Scientist: The target is a PssE/Cps14G family polysaccharide biosynthesis glycosyltransferase from Alteromonadales.

Target sequence: MIRVLVIVGTTTFDTLISALDRSEDNISYLFQVAEGSYNVQHHSFETFIENVEELYSDFDLVITHAGAGTVYKLLEGDTPFLVVPNTERSDKHQLELAQFVGSNLLAKTCTVEELVSADIYKFLVSVVEFKRRNYCKKNFFIKEDILFNWW

Starting minibinder sequence: SLSRRMEEILHEAREVLIFGLIRLDVLGQQVDEGSFDGDPAARYRAILSRVKRDDPELMRELIEEARR

In silico complex, binder last:
């Protein structure tokens, strides 16, 4: 049984939710759906989850839209995650973030179309087993240097 | 309605900043992997030089944030 948390942030992502919301013997989802209009039928859901990062350790995998704040929190931790950019809104930043973390081996990424066509259990197992490159959070104090030296 | 528009602007700015921080952390790790003599100022300048050379969009974003 893979316990999966699905986070779409504050913007609706009904195509992701509907692609995953199927009866599964080996997958248990909790969907955070925002104000989406798709009616979840097979798994648990919440509109919003306060302090959602406190739940990450309760799950085997997190599936997230490519919100920078969510990805940043996940990179700091050990929970496996999959990034699925929300392209329904023409949001170039989500696609750019997903491409960046994927090409740097910091996370697995895919499109909703790839999820629809996949053997979902086998694919999610492969994401859980994916060894992410280590991420070293370094606070970078650049304001003074930029203002005085790097114009 | 004006308050909501301002919240949307602030949310987008925060998303751009956080993505910039992720990119900056990766570049810092690459500098550290290149072996360094332990001089923190030289490390900091090496990172900024790589940003300016290799990710000019990140450099522009950092300059804009610094001017706030």
């Amino acid at each position: 049984m893979i316990r999966v948390l699905v986070i779409v942030g504050t913007t609706t992502f009904d195509t992701l939710i509907s692609a995953l919301d199927r009866s599964e013997d080996n997958i248990s989802y909790l969907f955070q759906v925002a104000e989406g209009s798709y009616n979840v039928q097979h798994h648990s859901f919440e509109t919003f989850i306060e302090n959602v990062e406190e739940l990450y350790s309760d799950f085997d995998l997190v599936i997230t839209h490519a919100g920078a704040g969510t990805v940043y929190k996940l990179l700091e931790g050990d929970t496996p995650f999959l990034v699925v950019p929300n392209t329904e809104r023409s949001d170039k930043h989500q696609l750019e973030l997903a491409q960046f973390v994927g090409s740097n081996l910091l996370a697995k990424t895919c499109t909703v179309e790839e999820l629809v066509s996949a053997d979902i259990y086998k694919f999610l197992v492969s994401v859980v087993e994916f060894k992410r490159r280590n991420y070293c959070k370094k606070n970078f104090f650049i304001k003074e240097d930029i203002l005085f030296n790097w114009w | 309605s004006l308050s909501r528009r301002m919240e949307e602007i602030l949310h987008e700015a925060r998303e751009v900043l956080i993505f910039g921080l992720i990119r900056l952390d990766v570049l810092g790790q690459q500098v550290d992997e290149g072996s360094f003599d332990g001089d923190p100022a030289a490390r900091y300048r090496a990172i900024l030089s790589r940003v300016k050379r290799d990710d000019p969009e990140l450099m522009r974003e950092l300059i804009e944030e610094a001017r706030r």

All structures and binding outcomes here are computed predictions, not measurements.

Is arginine in place of the binder's Leu17 a gain, a loss or neutral for binding?

Colleague: A predicted gain, so this variant becomes the reference, the design we build on and compare against. Neither side chain at this helix 1 position contacts the target steadily. The binder's Arg45 newly rests against target Trp150, so the benefit may be indirect.

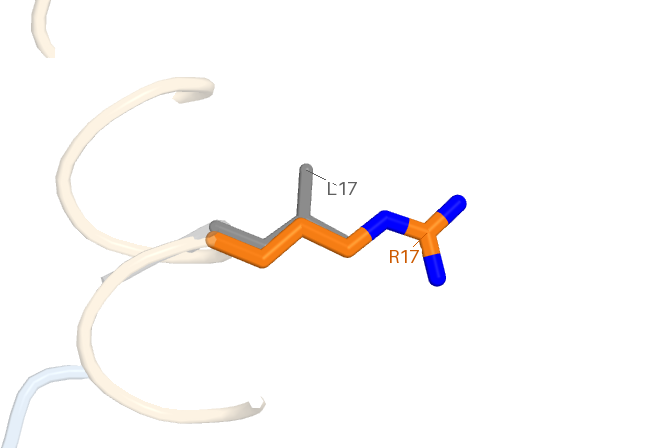
Arginine in place of binder Leu17, with the old side chain gray and the new orange; target residues, blue in close-ups, are too distant to appear. These views use one predicted model apiece and draw its polar contacts as dashes; the text follows the consensus of the predictions, so the two can differ.

Scientist: What does glutamate in place of Asp55 do to complex formation?

Colleague: Complex formation is predicted to be disfavoured, so Asp55 stays. The mutation lengthens an acidic side chain in helix 2, but neither version has a lasting target contact, leaving the loss unexplained.

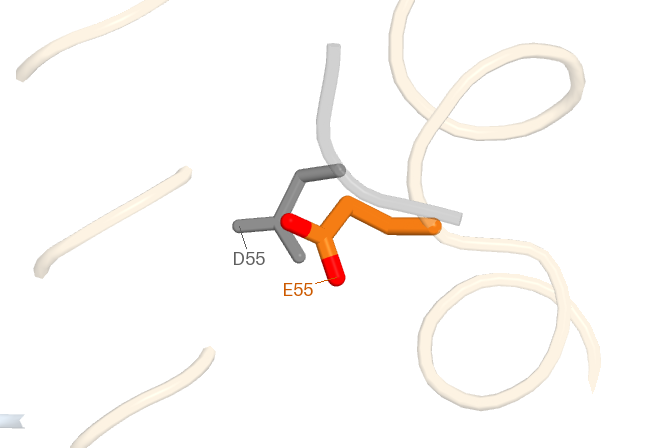
Glutamate in place of binder Asp55, with no target residue near enough to draw.

Scientist: Does binding get worse or better with tryptophan in place of Phe19?

Colleague: Worse, the prediction says. Both rings reach from helix 1 to the target's Glu96, Leu97 and Phe100, so the extra bulk finds no new partner. Meanwhile, binder Asp32 loses its salt bridge to target Lys138, suggesting that fitting the larger ring disturbs the helix further along.

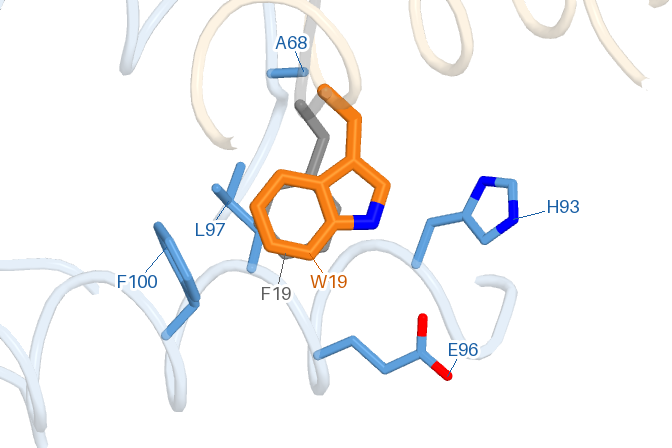
Tryptophan in place of binder Phe19, beside target Glu96, Leu97 and Phe100.

Scientist: With histidine in place of Gln29, does binding retain, exceed or fall short of the reference level?

Colleague: It is predicted to fall short. Gln29, in helix 1, hydrogen bonds to the backbone of target Asn134 and Cys136, whereas histidine only grazes Asn134 and Lys138. Its rigid ring probably cannot put polar atoms where the flexible amide does, and offers little packing in exchange.

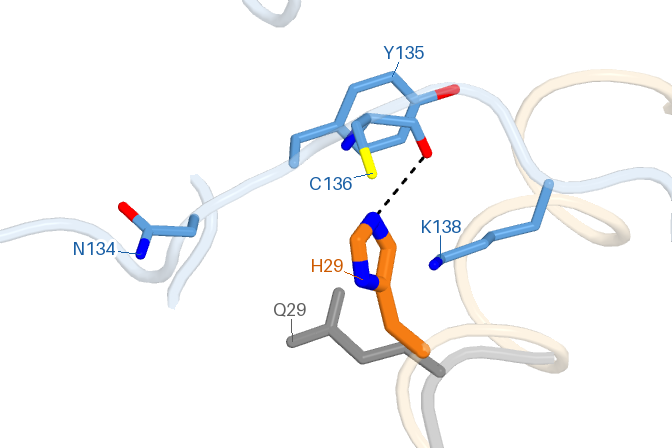
Histidine in place of binder Gln29, near target Asn134, Cys136 and Lys138.

Scientist: Do methionines in place of Leu21 and Gln29 improve recognition of the target?

Colleague: Yes, predicted recognition improves, and both helix 1 mutations join Arg17 in the reference. Leu21 only brushes the target's Tyr72 and Tyr135, while Met21 settles against Tyr72. Met29 trades glutamine's hydrogen bonds for packing along target Arg133, Tyr135 and Cys136. Elsewhere, binder Tyr44 gains a hydrogen bond to the backbone of target Ile142, and binder Val26 leaves target Tyr135. Flexible, nonpolar methionine may mould itself to these surfaces, though neither mutation can be credited separately.

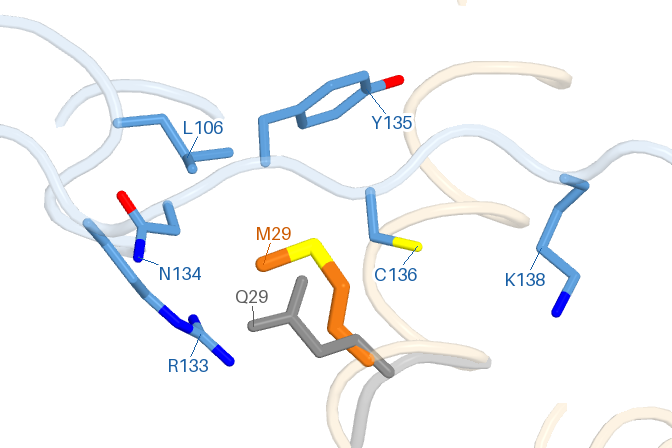
Methionine in place of binder Gln29, alongside target Arg133, Tyr135 and Cys136.

Scientist: On this reference, would you label glutamate in place of Asp55 a gain, a loss or neutral?

Colleague: A predicted loss again. Neither acid engages the target steadily, so the contacts offer no reason. Even a mutation that preserves charge need not be harmless.

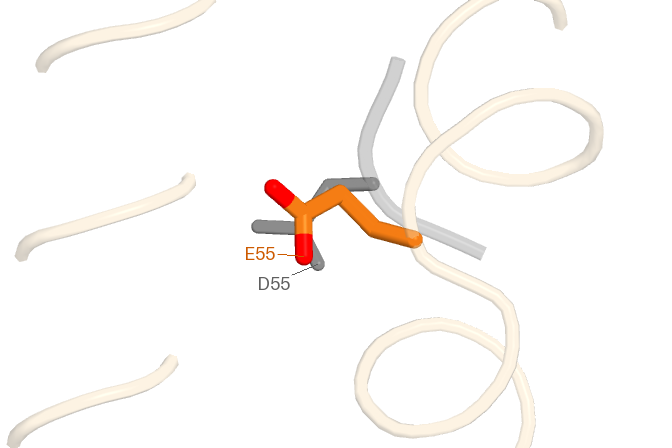
Glutamate in place of binder Asp55, with no target residue within drawing distance.

Scientist: How should tyrosine in place of Arg23 affect complex formation?

Colleague: It is predicted to be strongly disfavoured. Either residue lies against target Phe100 from helix 1, and the variant even adds contacts: binder Met29 meets target Lys138, and binder Gln30 hydrogen bonds to target Asn104. These do not explain the drop. Arginine's charge or flexibility may matter here.

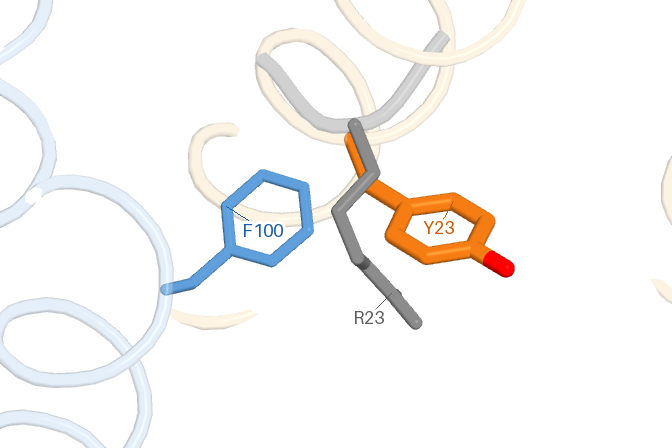
Tyrosine in place of binder Arg23, next to target Phe100.

Scientist: Is binding worse or better with arginine in place of Lys52 and glutamate in place of Asp55?

Colleague: Most likely worse, as modelled. In helix 2, Arg52 lies against target Trp150, which lysine hardly reaches, while position 55 still has no steady partner. Arginine's flat, charged end generally suits aromatic rings, so Glu55, unfavourable alone, is the likelier cause.

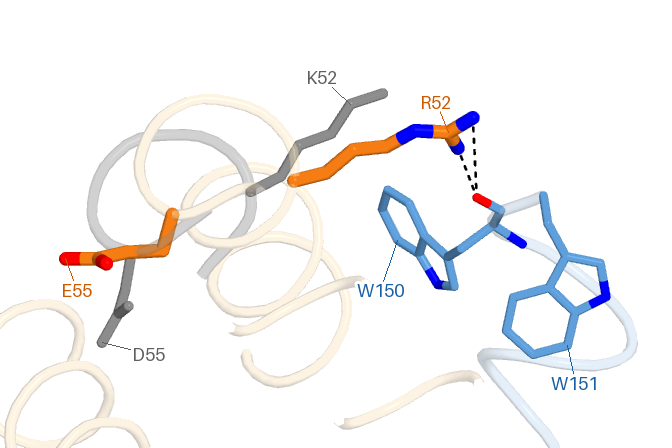
Arginine and glutamate in place of binder Lys52 and Asp55, with target Trp150 and Trp151.

Scientist: Do glutamates in place of Ala41 and Asp55 leave binding above, below or level with the reference?

Colleague: Below it, by prediction. Neither helix 2 position holds a target contact before or after. Binder Tyr44 gains a hydrogen bond to the backbone of target Phe141, but binder Leu48 comes off target Trp150. That lost packing may contribute, although Glu55 alone is already unfavourable.

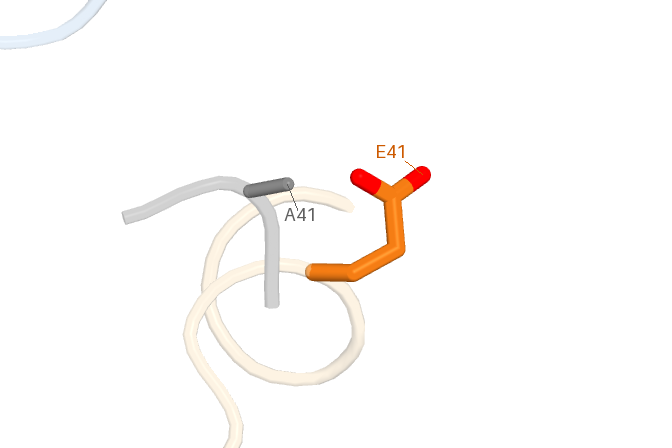
Glutamate in place of binder Ala41, with no target residue close enough to show.

Scientist: Does recognition improve with alanine in place of Ser49, arginine in place of Lys52 and glutamate in place of Asp55?

Colleague: No, computed recognition worsens. Along helix 2, alanine gives up serine's contact with target Trp150, Arg52 meets that ring more fully than lysine, and position 55 stays unengaged. Binder Leu24 gains packing with target Ile142, but binder Tyr44 loses its hydrogen bond there, and binder Ile63 parts from target Trp151. The losses may outweigh the gains, with no single mutation clearly responsible.

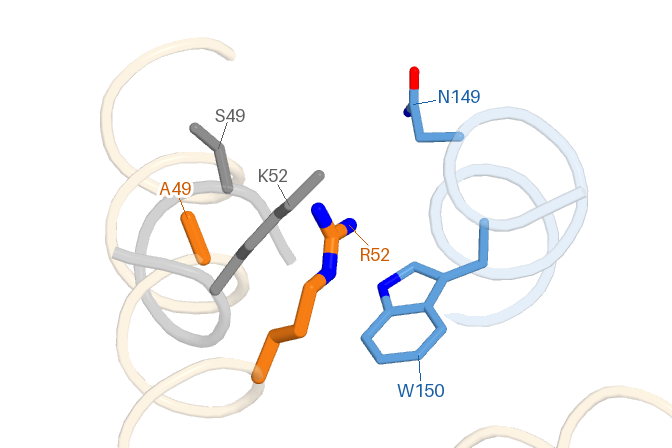
Arginine and alanine in place of binder Lys52 and Ser49, near target Asn149 and Trp150, with the old binder overlaid on the new pose.

Scientist: Leucine in place of Val26: gain, loss or neutral?

Colleague: A large predicted loss. Val26, in helix 1, sits against target Phe100. With leucine, the binder cannot be placed reliably, so its new contacts are unknown. Both residues are hydrophobic, which suggests there is too little room for leucine's longer shape.

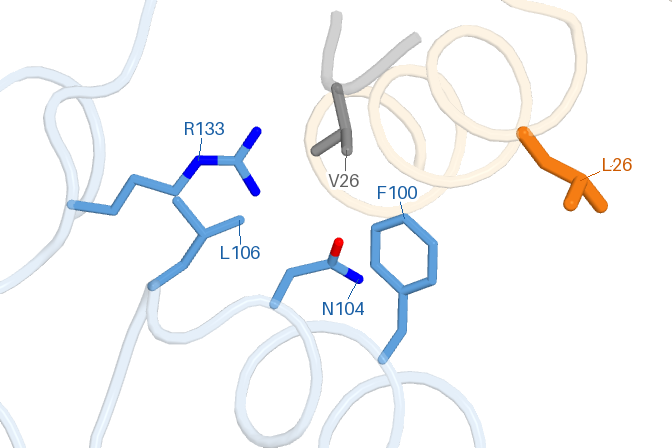
Leucine in place of binder Val26, overlaid on the reference pose near target Phe100, Asn104, Leu106 and Arg133.

Scientist: What happens to complex formation with asparagine in place of Phe19, valine in place of Ile22 and serine in place of Arg23?

Colleague: It is predicted to be heavily disfavoured. The original helix 1 residues all touch target Phe100, with Phe19 also covering the target's Glu96 and Leu97, and Ile22 its Tyr72 and Leu75. The variant has no dependable bound arrangement. Shrinking these side chains together probably strips away central hydrophobic packing, though their separate shares are unknown.

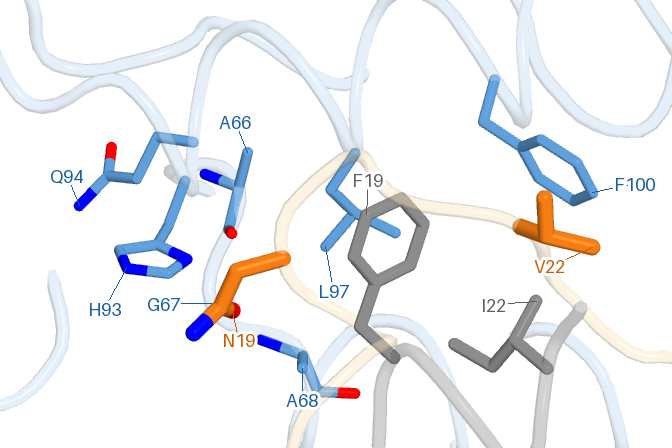
Valine and asparagine in place of binder Ile22 and Phe19, overlaid on the reference pose near target Ala68, His93, Leu97 and Phe100.

Scientist: Does binding get better or worse with leucine in place of Phe19, phenylalanine in place of Lys52 and serine in place of Ala66?

Colleague: It is expected to get worse. Leu19 keeps the target's Glu96 and Leu97 but misses Phe100. In helix 2, Phe52 loses lysine's faint touch on target Trp150, and Ser66 merely skims target Phe140, whereas alanine nestles against Lys143, Ile146 and Leu147. The binder shifts: its Arg23 gains a salt bridge to target Glu96, its Ile18 leaves target Gly69, and its Tyr44 loses the hydrogen bond to target Ile142. Reduced nonpolar packing is a plausible shared cause.

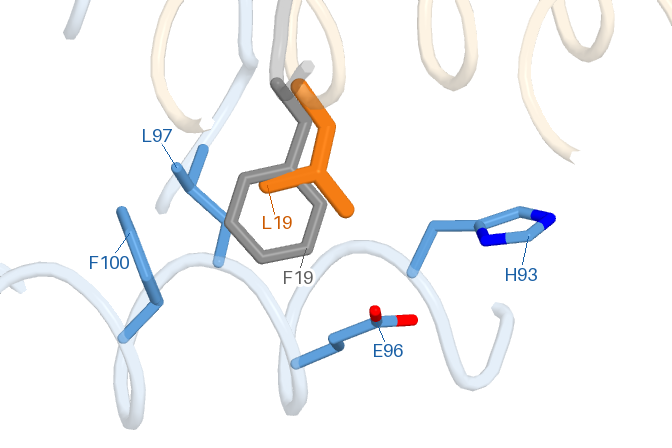
Leucine in place of binder Phe19, with target His93, Glu96, Leu97 and Phe100.

Scientist: Take lysine in place of Val16, threonine in place of Arg43 and tyrosine in place of Leu48. Does that match, exceed or fall short of the reference?

Colleague: Predicted binding falls far short. In the reference, Val16 on helix 1 touches target His93, while on helix 2, Leu48 meets target Trp150 and Arg43 lies near the similarly charged target Lys138. The variant yields no trustworthy placement. Threonine should relieve that repulsion, so added charge or bulk at the packing positions seems the likelier problem.

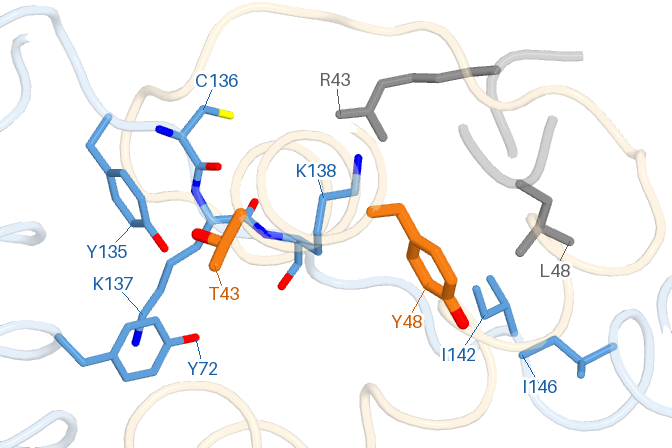
Tyrosine and threonine in place of binder Leu48 and Arg43, overlaid on the reference pose with target Lys138, Ile142 and Ile146.

Scientist: Is recognition improved by tryptophan in place of Asp25, histidine in place of Tyr44 and leucine in place of Arg68?

Colleague: No, modelled recognition worsens sharply. Asp25, in helix 1, hydrogen bonds to target Tyr135 and the Lys138 backbone. Tryptophan forfeits these bonds and leans on the target's Tyr72, Glu76, Tyr135 and Phe140. In helix 2, Tyr44 contacts target Phe140, Ile142 and Asp145, while histidine meets only Trp150. Leu68, in a loop, drops arginine's marginal contact with target Lys143. The binder moves, also losing contacts from its Glu15, Met59 and Ile63. The missing hydrogen bonds may be what holds the reference in position.

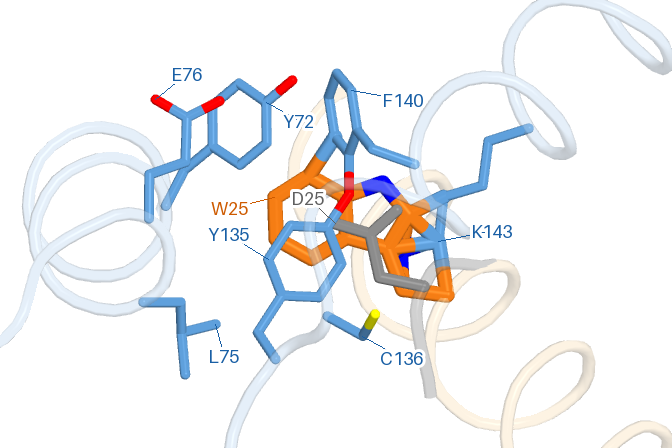
Tryptophan in place of binder Asp25, among target Tyr72, Glu76, Tyr135 and Phe140.

Scientist: How would you label threonine in place of Ser3 with arginine in place of Lys52?

Colleague: Neutral for predicted binding, so the reference stands. Position 3, in a loop, has no steady target partner either way. Arg52 again improves on lysine's light contact with target Trp150, without evident benefit. This supports suspecting Glu55 in the earlier pairing with Arg52.

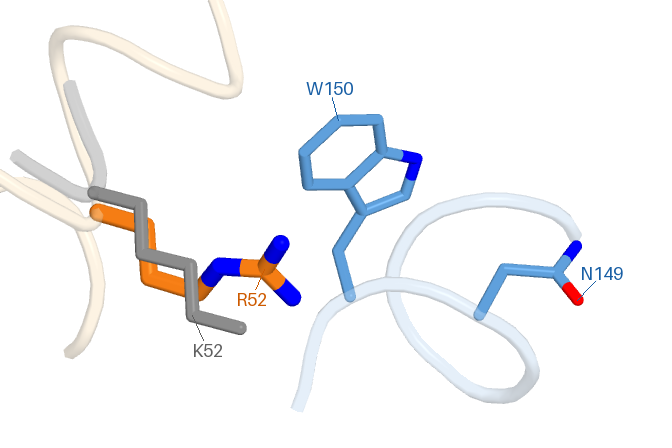
Arginine in place of binder Lys52, beside target Asn149 and Trp150.

Scientist: What is the outlook for complex formation with alanine in place of Glu12, tyrosine in place of Glu33 and tryptophan in place of Tyr44?

Colleague: It is predicted to be disfavoured. Helix 1 loses Glu12's hydrogen bond to target His93 and Glu33's salt bridge to target Arg133, with nothing steady replacing them. Trp44 covers target Phe140, Phe141 and Ile142 but lacks tyrosine's Asp145 contact and its bond to the Ile142 backbone. Binder Glu15 also leaves target Gly67. Together, the lost polar interactions probably cost more than the larger ring supplies.

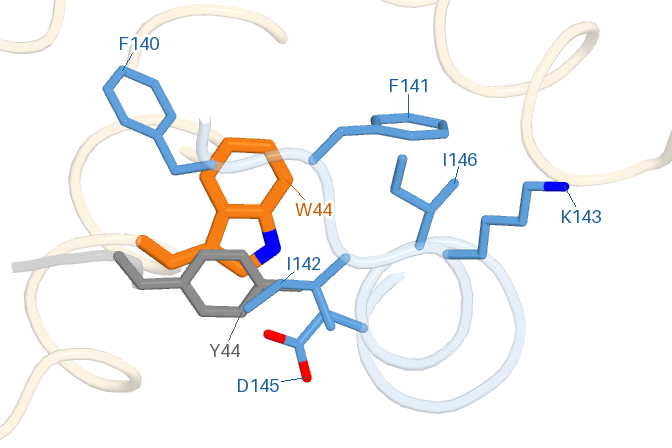
Tryptophan in place of binder Tyr44, near target Phe140, Phe141, Ile142 and Asp145.

Scientist: Is binding worse or better with valine in place of Leu48, glutamate in place of Asp55 and arginine in place of Pro56?

Colleague: Far better, according to the prediction, and all three helix 2 mutations are kept. The binder shifts, with Val48 against target Asp145 and Ile146 where leucine meets Trp150. Position 55, previously unengaged, just reaches target Ile146, and position 56 still has no steady contact. The binder's Arg17 now meets target Ile146, its Met21 meets Leu147, and its Arg23 forms a salt bridge with Glu96. Its Ile63 releases target Trp151, and its Ala66 releases Lys143 and Ile146. A smaller residue at 48, or a backbone freed of proline, might allow this reseating, but neither is tested alone. Glu55 may be helpful here or merely tolerated.

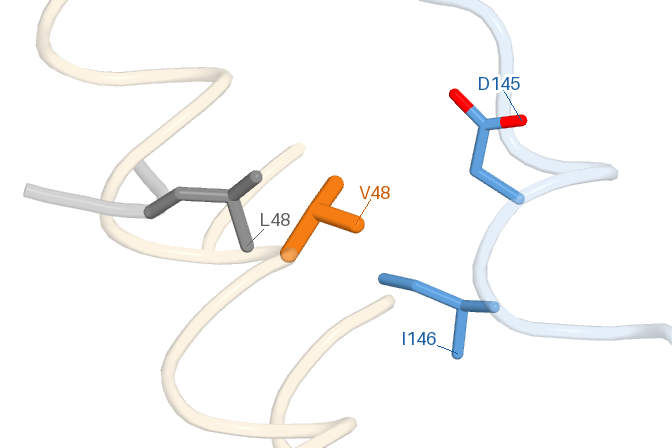
Valine in place of binder Leu48, by target Asp145 and Ile146, with the old binder overlaid on the new pose.

Scientist: Which design is best overall?

Colleague: That variant, carrying Arg17, Met21, Met29, Val48, Glu55 and Arg56. It is predicted to bind far better than the starting design, with a confidently modelled interface.

Its sequence: SLSRRMEEILHEAREVRIFGMIRLDVLGMQVDEGSFDGDPAARYRAIVSRVKRDERELMRELIEEARR

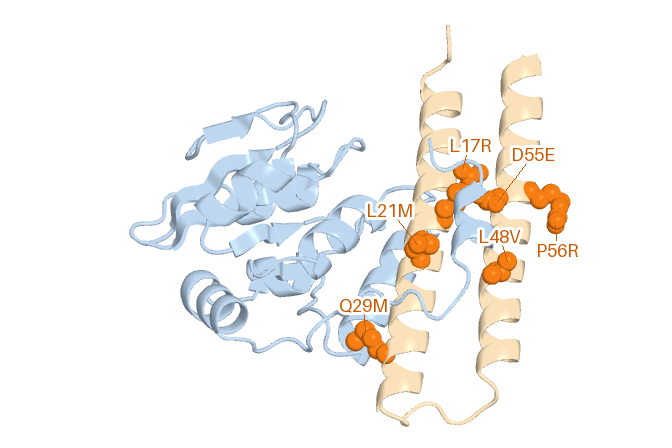
The whole final complex, with the target pale blue, the binder pale orange and side chains that differ from the start as orange spheres.

Scientist: What does this target want from a binder?

Colleague: The predictions favour a closely fitted hydrophobic face on helix 1. Binder Ile18, Phe19, Ile22 and Val26 cover the target patch around Tyr72, Leu97 and Phe100. Size appears critical: phenylalanine is preferred to tryptophan at 19, and valine strongly to leucine at 26.

Around that face, they favour complementary charges: binder Arg23 with target Glu96, and binder Asp25, Asp32 and Glu33 with target Lys143, Lys138 and Arg133, respectively. The binder's flexible methionines at 21 and 29 are favoured as a pair. On helix 2, Tyr44 supplies both a ring and hydrogen bonds around target Ile142 and Asp145, while compact Val48 and Val51 join the binder's Arg17, Met21 and Leu24 around target Ile146.

The predictions argue against enlarging the central residues or shrinking several together, tyrosine at 23, histidine at 29, and combinations that sacrifice the hydrogen bonds at 25 and 44. They also disfavour Glu55 alone, although it belongs to the best combination, so a mutation is best judged together with its neighbours.